User: The target is a DUF2283 domain-containing protein from Actinomycetes: MQISYDAPADAAYIRLGGPLTPGQASQQLHSIQTPGGRGEITLDFDDAGHLLGVEVLSASAVLSPEVLAAATALD

The starting design is a 73-residue minibinder: QVIFELKNDEQLKSAERVYKEISDRYYKKENEGLRLEKKGKYISVTLLENAPNHENKYEIAKLFVKMLEKVMQ

Here is the predicted structure of the unmutated complex.
Amino acid sequence: MQISYDAPADAAYIRLGGPLTPGQASQQLHSIQTPGGRGEITLDFDDAGHLLGVEVLSASAVLSPEVLAAATALD
Amino acid sequence: QVIFELKNDEQLKSAERVYKEISDRYYKKENEGLRLEKKGKYISVTLLENAPNHENKYEIAKLFVKMLEKVMQ
């Protein structure tokens, strides 16, 4: 499991397995509001319905400082 | 089509990084679903008419635009 963080976009991606192959995330559940409307989550699935990863928008508002500090910076 | 004004080169670098992240994750090749173009001090985002995954293409475009809105602040 690996977390990456893009600070200019304030977005984090939580990858459950190894690197995704191009187009592997073929199904999504979009625009999931976090409690209090502080952020937004997208869930990525493959063709078989396996969860591949999680996109977190407004990551600084919805991930703890400890989680963000452990993430790989993309900027 | 959505257009943003670039304030500096760092915003361009961040926009290009986000574009690559989204494109690599959801499409099999560059310019398959979304196009990012620089024209002078502006960038434009275009959802391509023939984008695959028709049910999700608008949501993927919206996700990308939301990330760019943060980059351009």

How does it sit on the target?

Expert: It binds mainly through two helices in the model. On the first, Arg17 and Arg25 form salt bridges with target Asp6 and Glu55, and Tyr26 hydrogen bonds to target Asp44. On the second, Leu63 and Lys66 lie against target Leu57, while Met67, Lys70 and Val71 gather around target Ala9. Every structure and binding outcome here comes from computation rather than experiment.

User: Taking that as the working design, is the Glu59 to Thr variant worse at binding?

Expert: No, it is predicted to be about equivalent. On the second helix, Glu59 rests against target His30. Threonine keeps that contact and adds target Gln28, which suggests that the negative charge is dispensable here. The working design keeps Glu59.

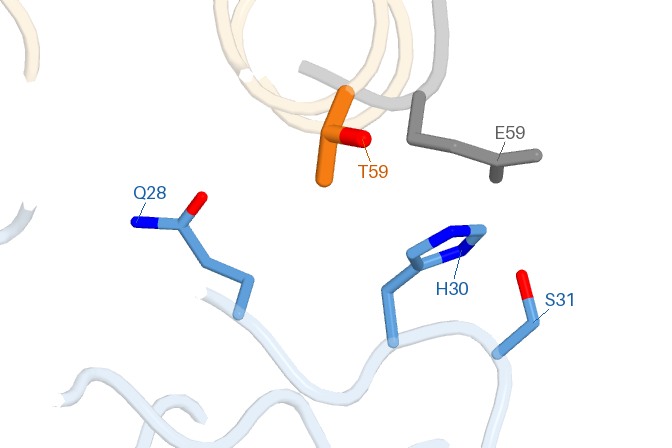
Glu59 to Thr beside target Gln28, His30 and Ser31, with the old side chain gray, the new one orange and target residues blue. These views use one predicted model apiece and draw its polar contacts as dashes; a bond that most other predictions lack is treated as absent in the text.

User: Any binding penalty from Ser14 to Arg, Lys28 to Ser and Glu59 to Lys together?

Expert: Yes, a predicted penalty. Arg14 still touches target Pro8, Lys59 still touches target His30, and Ser28, in a loop, settles against target Pro22. However, binder Asp24 and Tyr27 lose their backbone hydrogen bonds to target Gly23. That may outweigh the contacts gained, though no single swap can be blamed. None is kept.

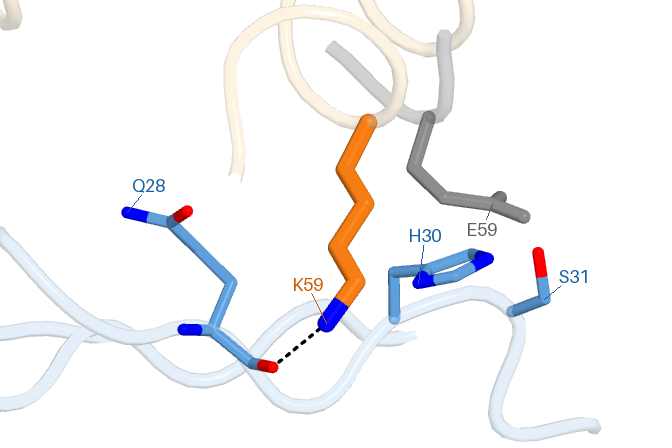
Glu59 to Lys beside target Gln28, His30 and Ser31.

User: Does combining Arg25 to Gln, Tyr26 to Arg and Leu63 to Phe do anything to binding?

Expert: Yes, it greatly weakens predicted binding, leaving no reliable placement on the target. Judging from the old contacts, glutamine cannot keep the salt bridge to target Glu55, arginine removes the ring lying against target Ala25, Gln28 and Asp44, and phenylalanine adds bulk beside target Leu57. Any of these could matter, and all are dropped.

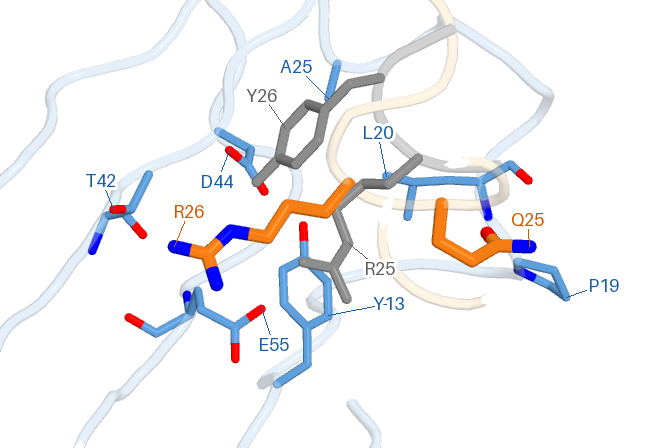
Arg25 to Gln and Tyr26 to Arg, laid onto the earlier design's pose near target Tyr13, Asp44 and Glu55.

User: After Val18 to Leu, does the binder attach better than before?

Expert: No, it is expected to attach about as before. Val18, on the first helix, only grazes target Asp6 and Ala9, and the longer leucine reaches both. Meanwhile, binder Met67 trades target Ala9 for Glu55, and binder Val71 loses its backbone hydrogen bond to target Pro8. The changes may cancel out, and Val18 stays.

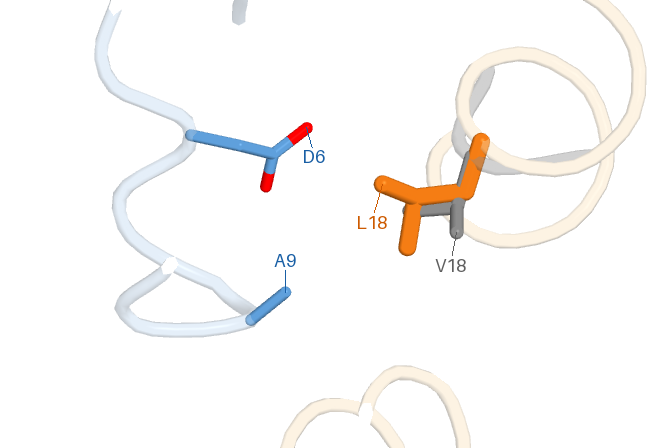
Val18 to Leu beside target Asp6 and Ala9.

User: Say the binder gets Val18 to Ala, Arg25 to Met and Glu59 to Asp. Gain, loss, or no real change?

Expert: A large predicted loss, with no trustworthy bound structure. Alanine and aspartate shorten their side chains, while methionine keeps much of arginine's reach but has no charge to offer target Glu55. Losing that salt bridge is a plausible cause, though this variant does not isolate it. The working design is unchanged.

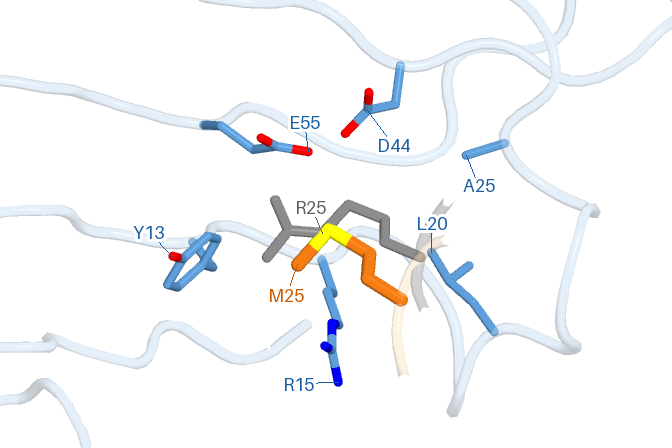
Arg25 to Met near target Tyr13, Asp44 and Glu55.

User: Is the Tyr27 to Asp variant worse at binding than the working design?

Expert: Yes, it is predicted to be far worse, and its position on the target is uncertain. Tyr27, at the end of the first helix, bonds to target Gly23 through its backbone, which aspartate could also do, so that contact does not explain the result. Perhaps the ring supports the local structure, or a negative charge is poorly tolerated there. The swap is discarded.

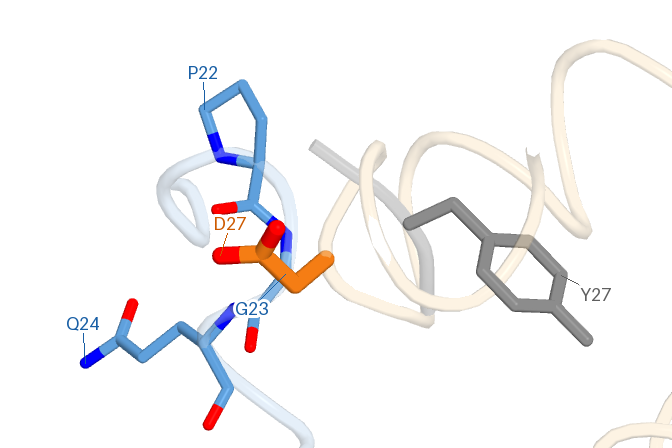
Tyr27 to Asp, laid onto the earlier design's pose beside target Pro22, Gly23 and Gln24.

User: Any penalty from Ile60 to Gln, Leu63 to Pro and Lys70 to Glu?

Expert: Yes, a heavy predicted penalty, with no dependable docking. All three sit on the second helix, where Ile60 brushes target Gln28 and His30, Leu63 covers target Glu55 and Leu57, and Lys70 meets target Ala9. Proline lacks the backbone hydrogen a helix needs, making it a natural suspect, but the other swaps may contribute. None carries forward.

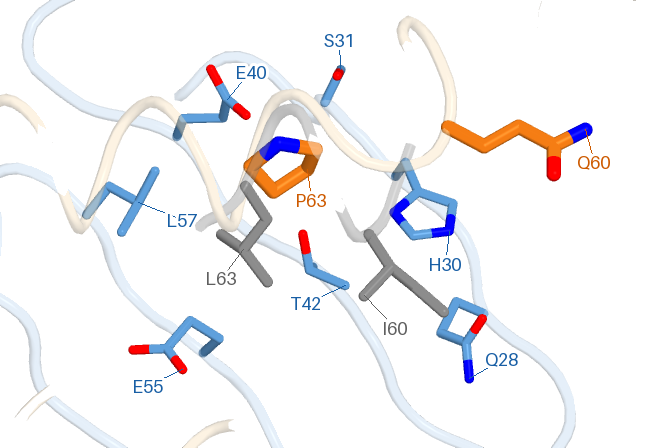
Leu63 to Pro and Ile60 to Gln, laid onto the earlier design's pose near target Gln28, His30, Glu55 and Leu57.

User: Does Arg25 to Ile alone do anything to binding?

Expert: Yes, it sharply weakens modelled binding, and no convincing complex emerges. Arg25 lies against target Tyr13 while its charged tip pairs with target Glu55. Isoleucine is shorter, branched and uncharged, so this site appears to need arginine's reach, its charge or both. That fits the variants containing glutamine and methionine here, and Arg25 stays.

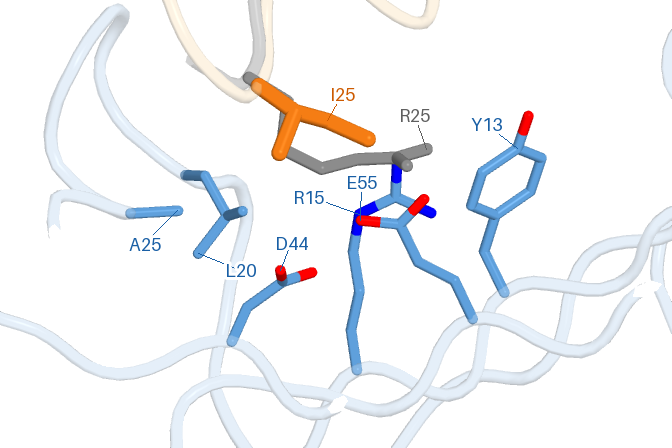
Arg25 to Ile near target Tyr13, Asp44 and Glu55.

User: With Asp24 to Glu, Asn56 to Asp and Lys70 to Val, does the binder attach better?

Expert: No, it is predicted to attach far less well, and its new contacts cannot be trusted. Glutamate lengthens a residue whose backbone bonds to target Gly23. Aspartate removes the amide of a loop residue that hydrogen bonds to target Gln28, and valine shortens the side chain against target Ala9. The binder also becomes more negative, which may suit this acidic surface poorly. The causes cannot be separated, and the set is dropped.

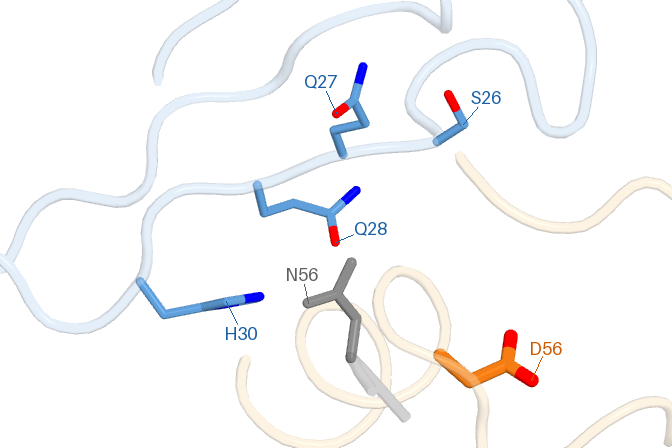
Asn56 to Asp, laid onto the earlier design's pose near target Ser26, Gln27, Gln28 and His30.

User: Say the swap is Tyr27 to Phe. Gain, loss, or no real change?

Expert: A predicted gain, so Phe27 enters the working design. It keeps the ring, sheds the hydroxyl and only skims target Pro22 and Gly23. Binder positions 24 and 27 lose their backbone bonds to target Gly23, while binder Asn56 gains a hydrogen bond to target His30. These contacts do not clearly explain the gain, but alongside the aspartate result, it suggests that an aromatic ring suits this position.

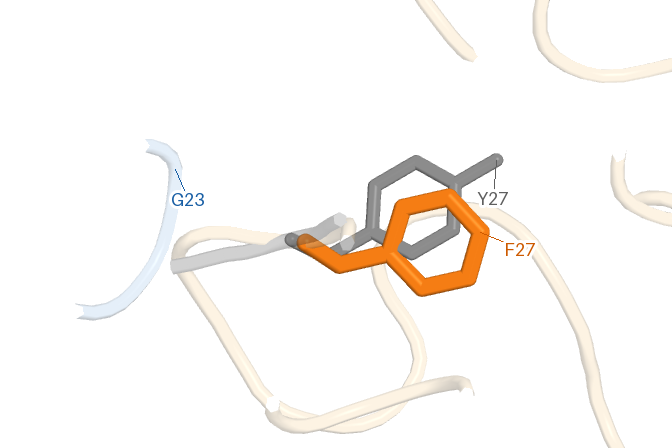
Tyr27 to Phe beside target Gly23.

User: Is a variant with Phe27 to Val, Asn56 to Glu and Lys66 to Arg worse than this working design?

Expert: Yes, far worse in the prediction, which finds no settled binding arrangement. Valine removes the ring, and glutamate changes the length and charge of the residue bonding to target Gln28 and His30. Arginine keeps the charge that pairs with target Glu40, but has a broader tip. The responsibility could be shared, and none is kept.

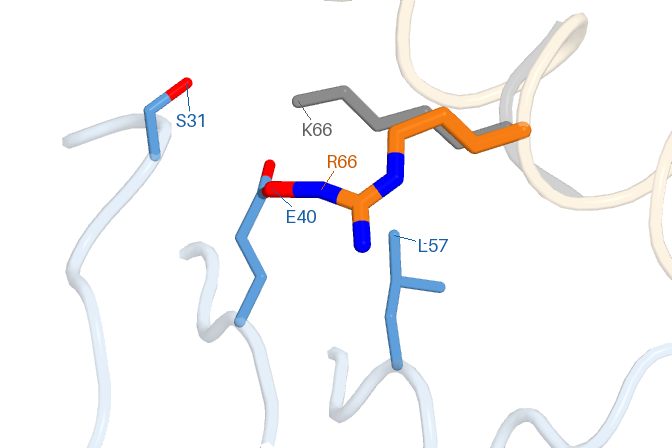
Lys66 to Arg near target Ser31, Glu40 and Leu57.

User: Any binding penalty from Glu21 to Arg?

Expert: None; it's a predicted bonus. On the first helix, Glu21 puts a negative charge close to target Asp6, which is also negative. Arginine forms a salt bridge with that aspartate and reaches target Leu74. Turning repulsion into attraction probably explains the gain, and Arg21 joins the working design.

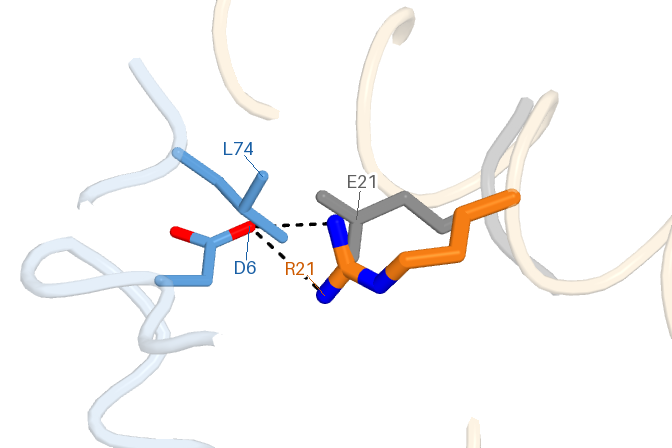
Glu21 to Arg beside target Asp6 and Leu74.

User: Does Lys28 to Ser by itself do anything at all?

Expert: Not really, it is computed to be neutral. Either side chain makes only glancing contact with target Pro22 and Gly23, so this loop position seems to contribute little. Added contacts elsewhere, including binder Ile60 against target Gln28 and His30, bring no clear benefit. Lys28 stays.

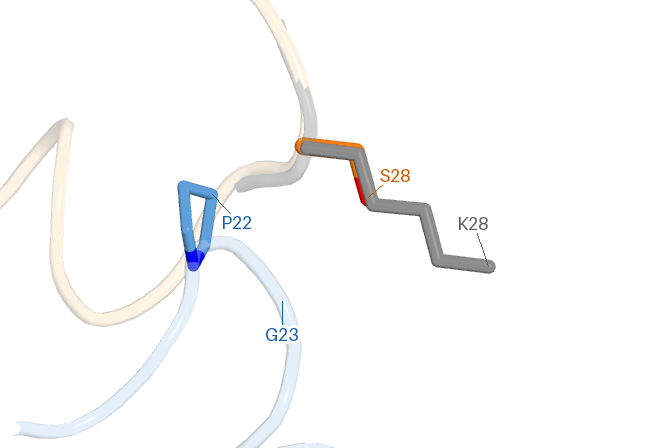
Lys28 to Ser beside target Pro22 and Gly23.

User: After Met67 to Val, does the binder attach better?

Expert: No, it is expected to attach far less well. In the working design, Met67 stretches from the second helix to target Ala11, Glu55 and Leu57. Valine scarcely reaches target Ala9 and Leu57, and binder Val71 loses its backbone bond to target Pro8. A short, branched side chain probably leaves empty the space that flexible methionine fills. Met67 is retained.

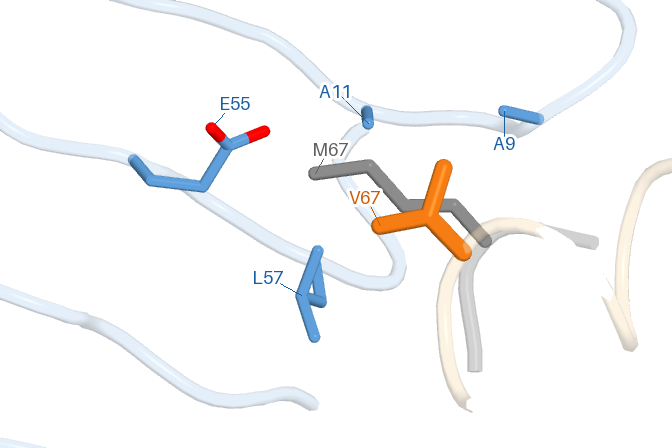
Met67 to Val near target Ala9, Ala11, Glu55 and Leu57.

User: Say Asp24 to Asn, Lys41 to Asn and Leu63 to Lys go in together. Gain, loss, or no real change?

Expert: A predicted gain, and all three carry forward. By now Leu63 rests only on target Leu57. Lysine preserves that contact with its carbon chain, while its amino group hydrogen bonds to target Thr42 and forms a salt bridge with target Glu55. Asn24 restores a backbone bond to target Gly23, and loop position 41 has no lasting target contact either way. Lys63 looks a likely contributor, but this variant cannot assign the credit.

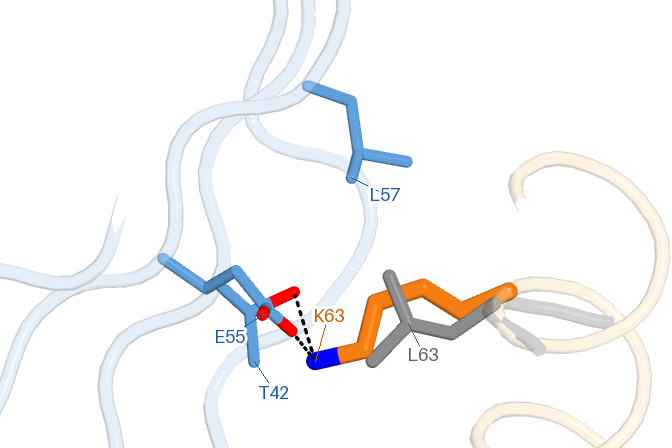
Leu63 to Lys beside target Thr42, Glu55 and Leu57.

User: Is the Lys63 to Val variant worse at binding than the working design?

Expert: Yes, it is predicted to be worse. Valine still touches target Leu57 but loses the bonds to target Thr42 and Glu55. This lone swap supports the idea that lysine's charged tip adds something beyond nonpolar packing, and Lys63 stays.

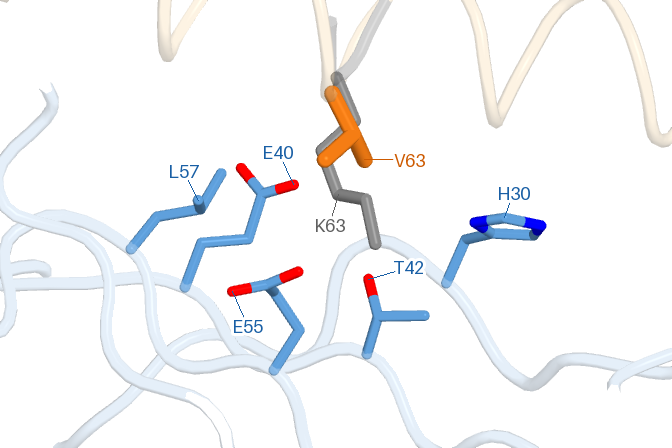
Lys63 to Val near target Thr42, Glu55 and Leu57.

User: Any penalty from Lys28 to Tyr, Asn56 to Ser and Lys63 to Ile?

Expert: Yes, a modelled penalty. Tyr28 touches target Gly23 as well as Pro22, while Ser56 keeps the hydrogen bond to target Gln28 but loses the one to His30. Ile63 lies against target Thr42 and Leu57 without lysine's hydrogen bond or salt bridge. The extra packing apparently fails to replace the polar bonds, though the swaps' individual effects are unknown. All are dropped.

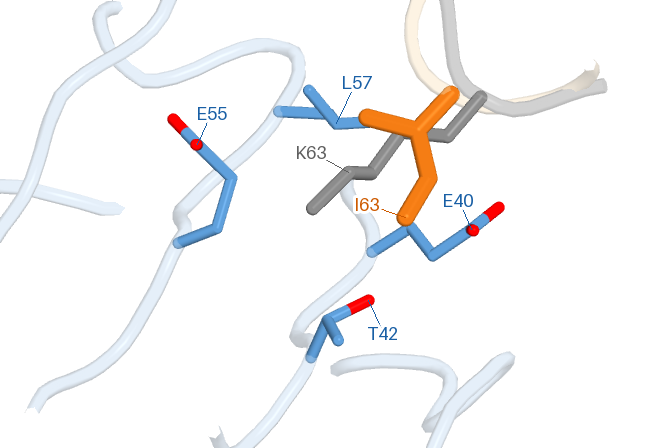
Lys63 to Ile near target Glu40, Thr42, Glu55 and Leu57.

User: Which design comes out best overall?

Expert: The best is this working design: QVIFELKNDEQLKSAERVYKRISNRYFKKENEGLRLEKKGNYISVTLLENAPNHENKYEIAKKFVKMLEKVMQ

It carries Glu21 to Arg, Asp24 to Asn, Tyr27 to Phe, Lys41 to Asn and Leu63 to Lys. Its predicted binding is far better than the starting design's, and its interface is modelled with confidence.

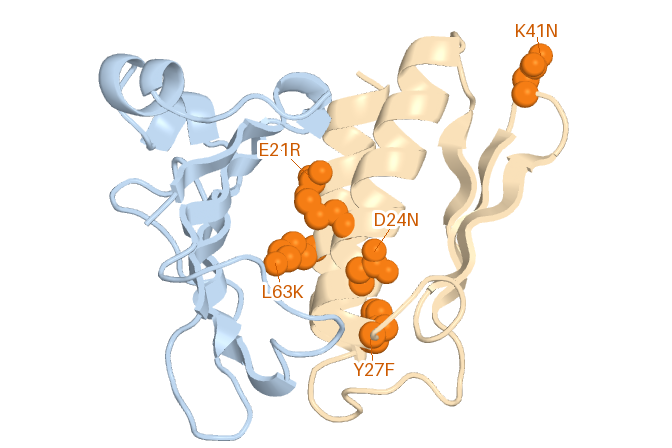
The whole final complex, with the target pale blue, the binder pale orange and side chains that differ from the start as orange spheres.

User: What does this target want from a binder?

Expert: The predictions favor long, positive side chains facing its acidic residues: binder Arg21 at target Asp6, and binder Arg25 and Lys63 at target Glu55. They also favor a long, flexible, nonpolar residue at binder position 67 and an aromatic ring at 27, preferably phenylalanine.

Binder Arg17 and Lys66 add salt bridges to target Asp6 and Glu40, binder Tyr26 hydrogen bonds to target Asp44, and binder Asn56 to target Gln28 and His30, although no lone swap tests these four.

On the binder, the predictions argue against acidic residues at 21 or 27, a short branched residue at 67, and trading the charges at 25 or 63 for purely nonpolar contact.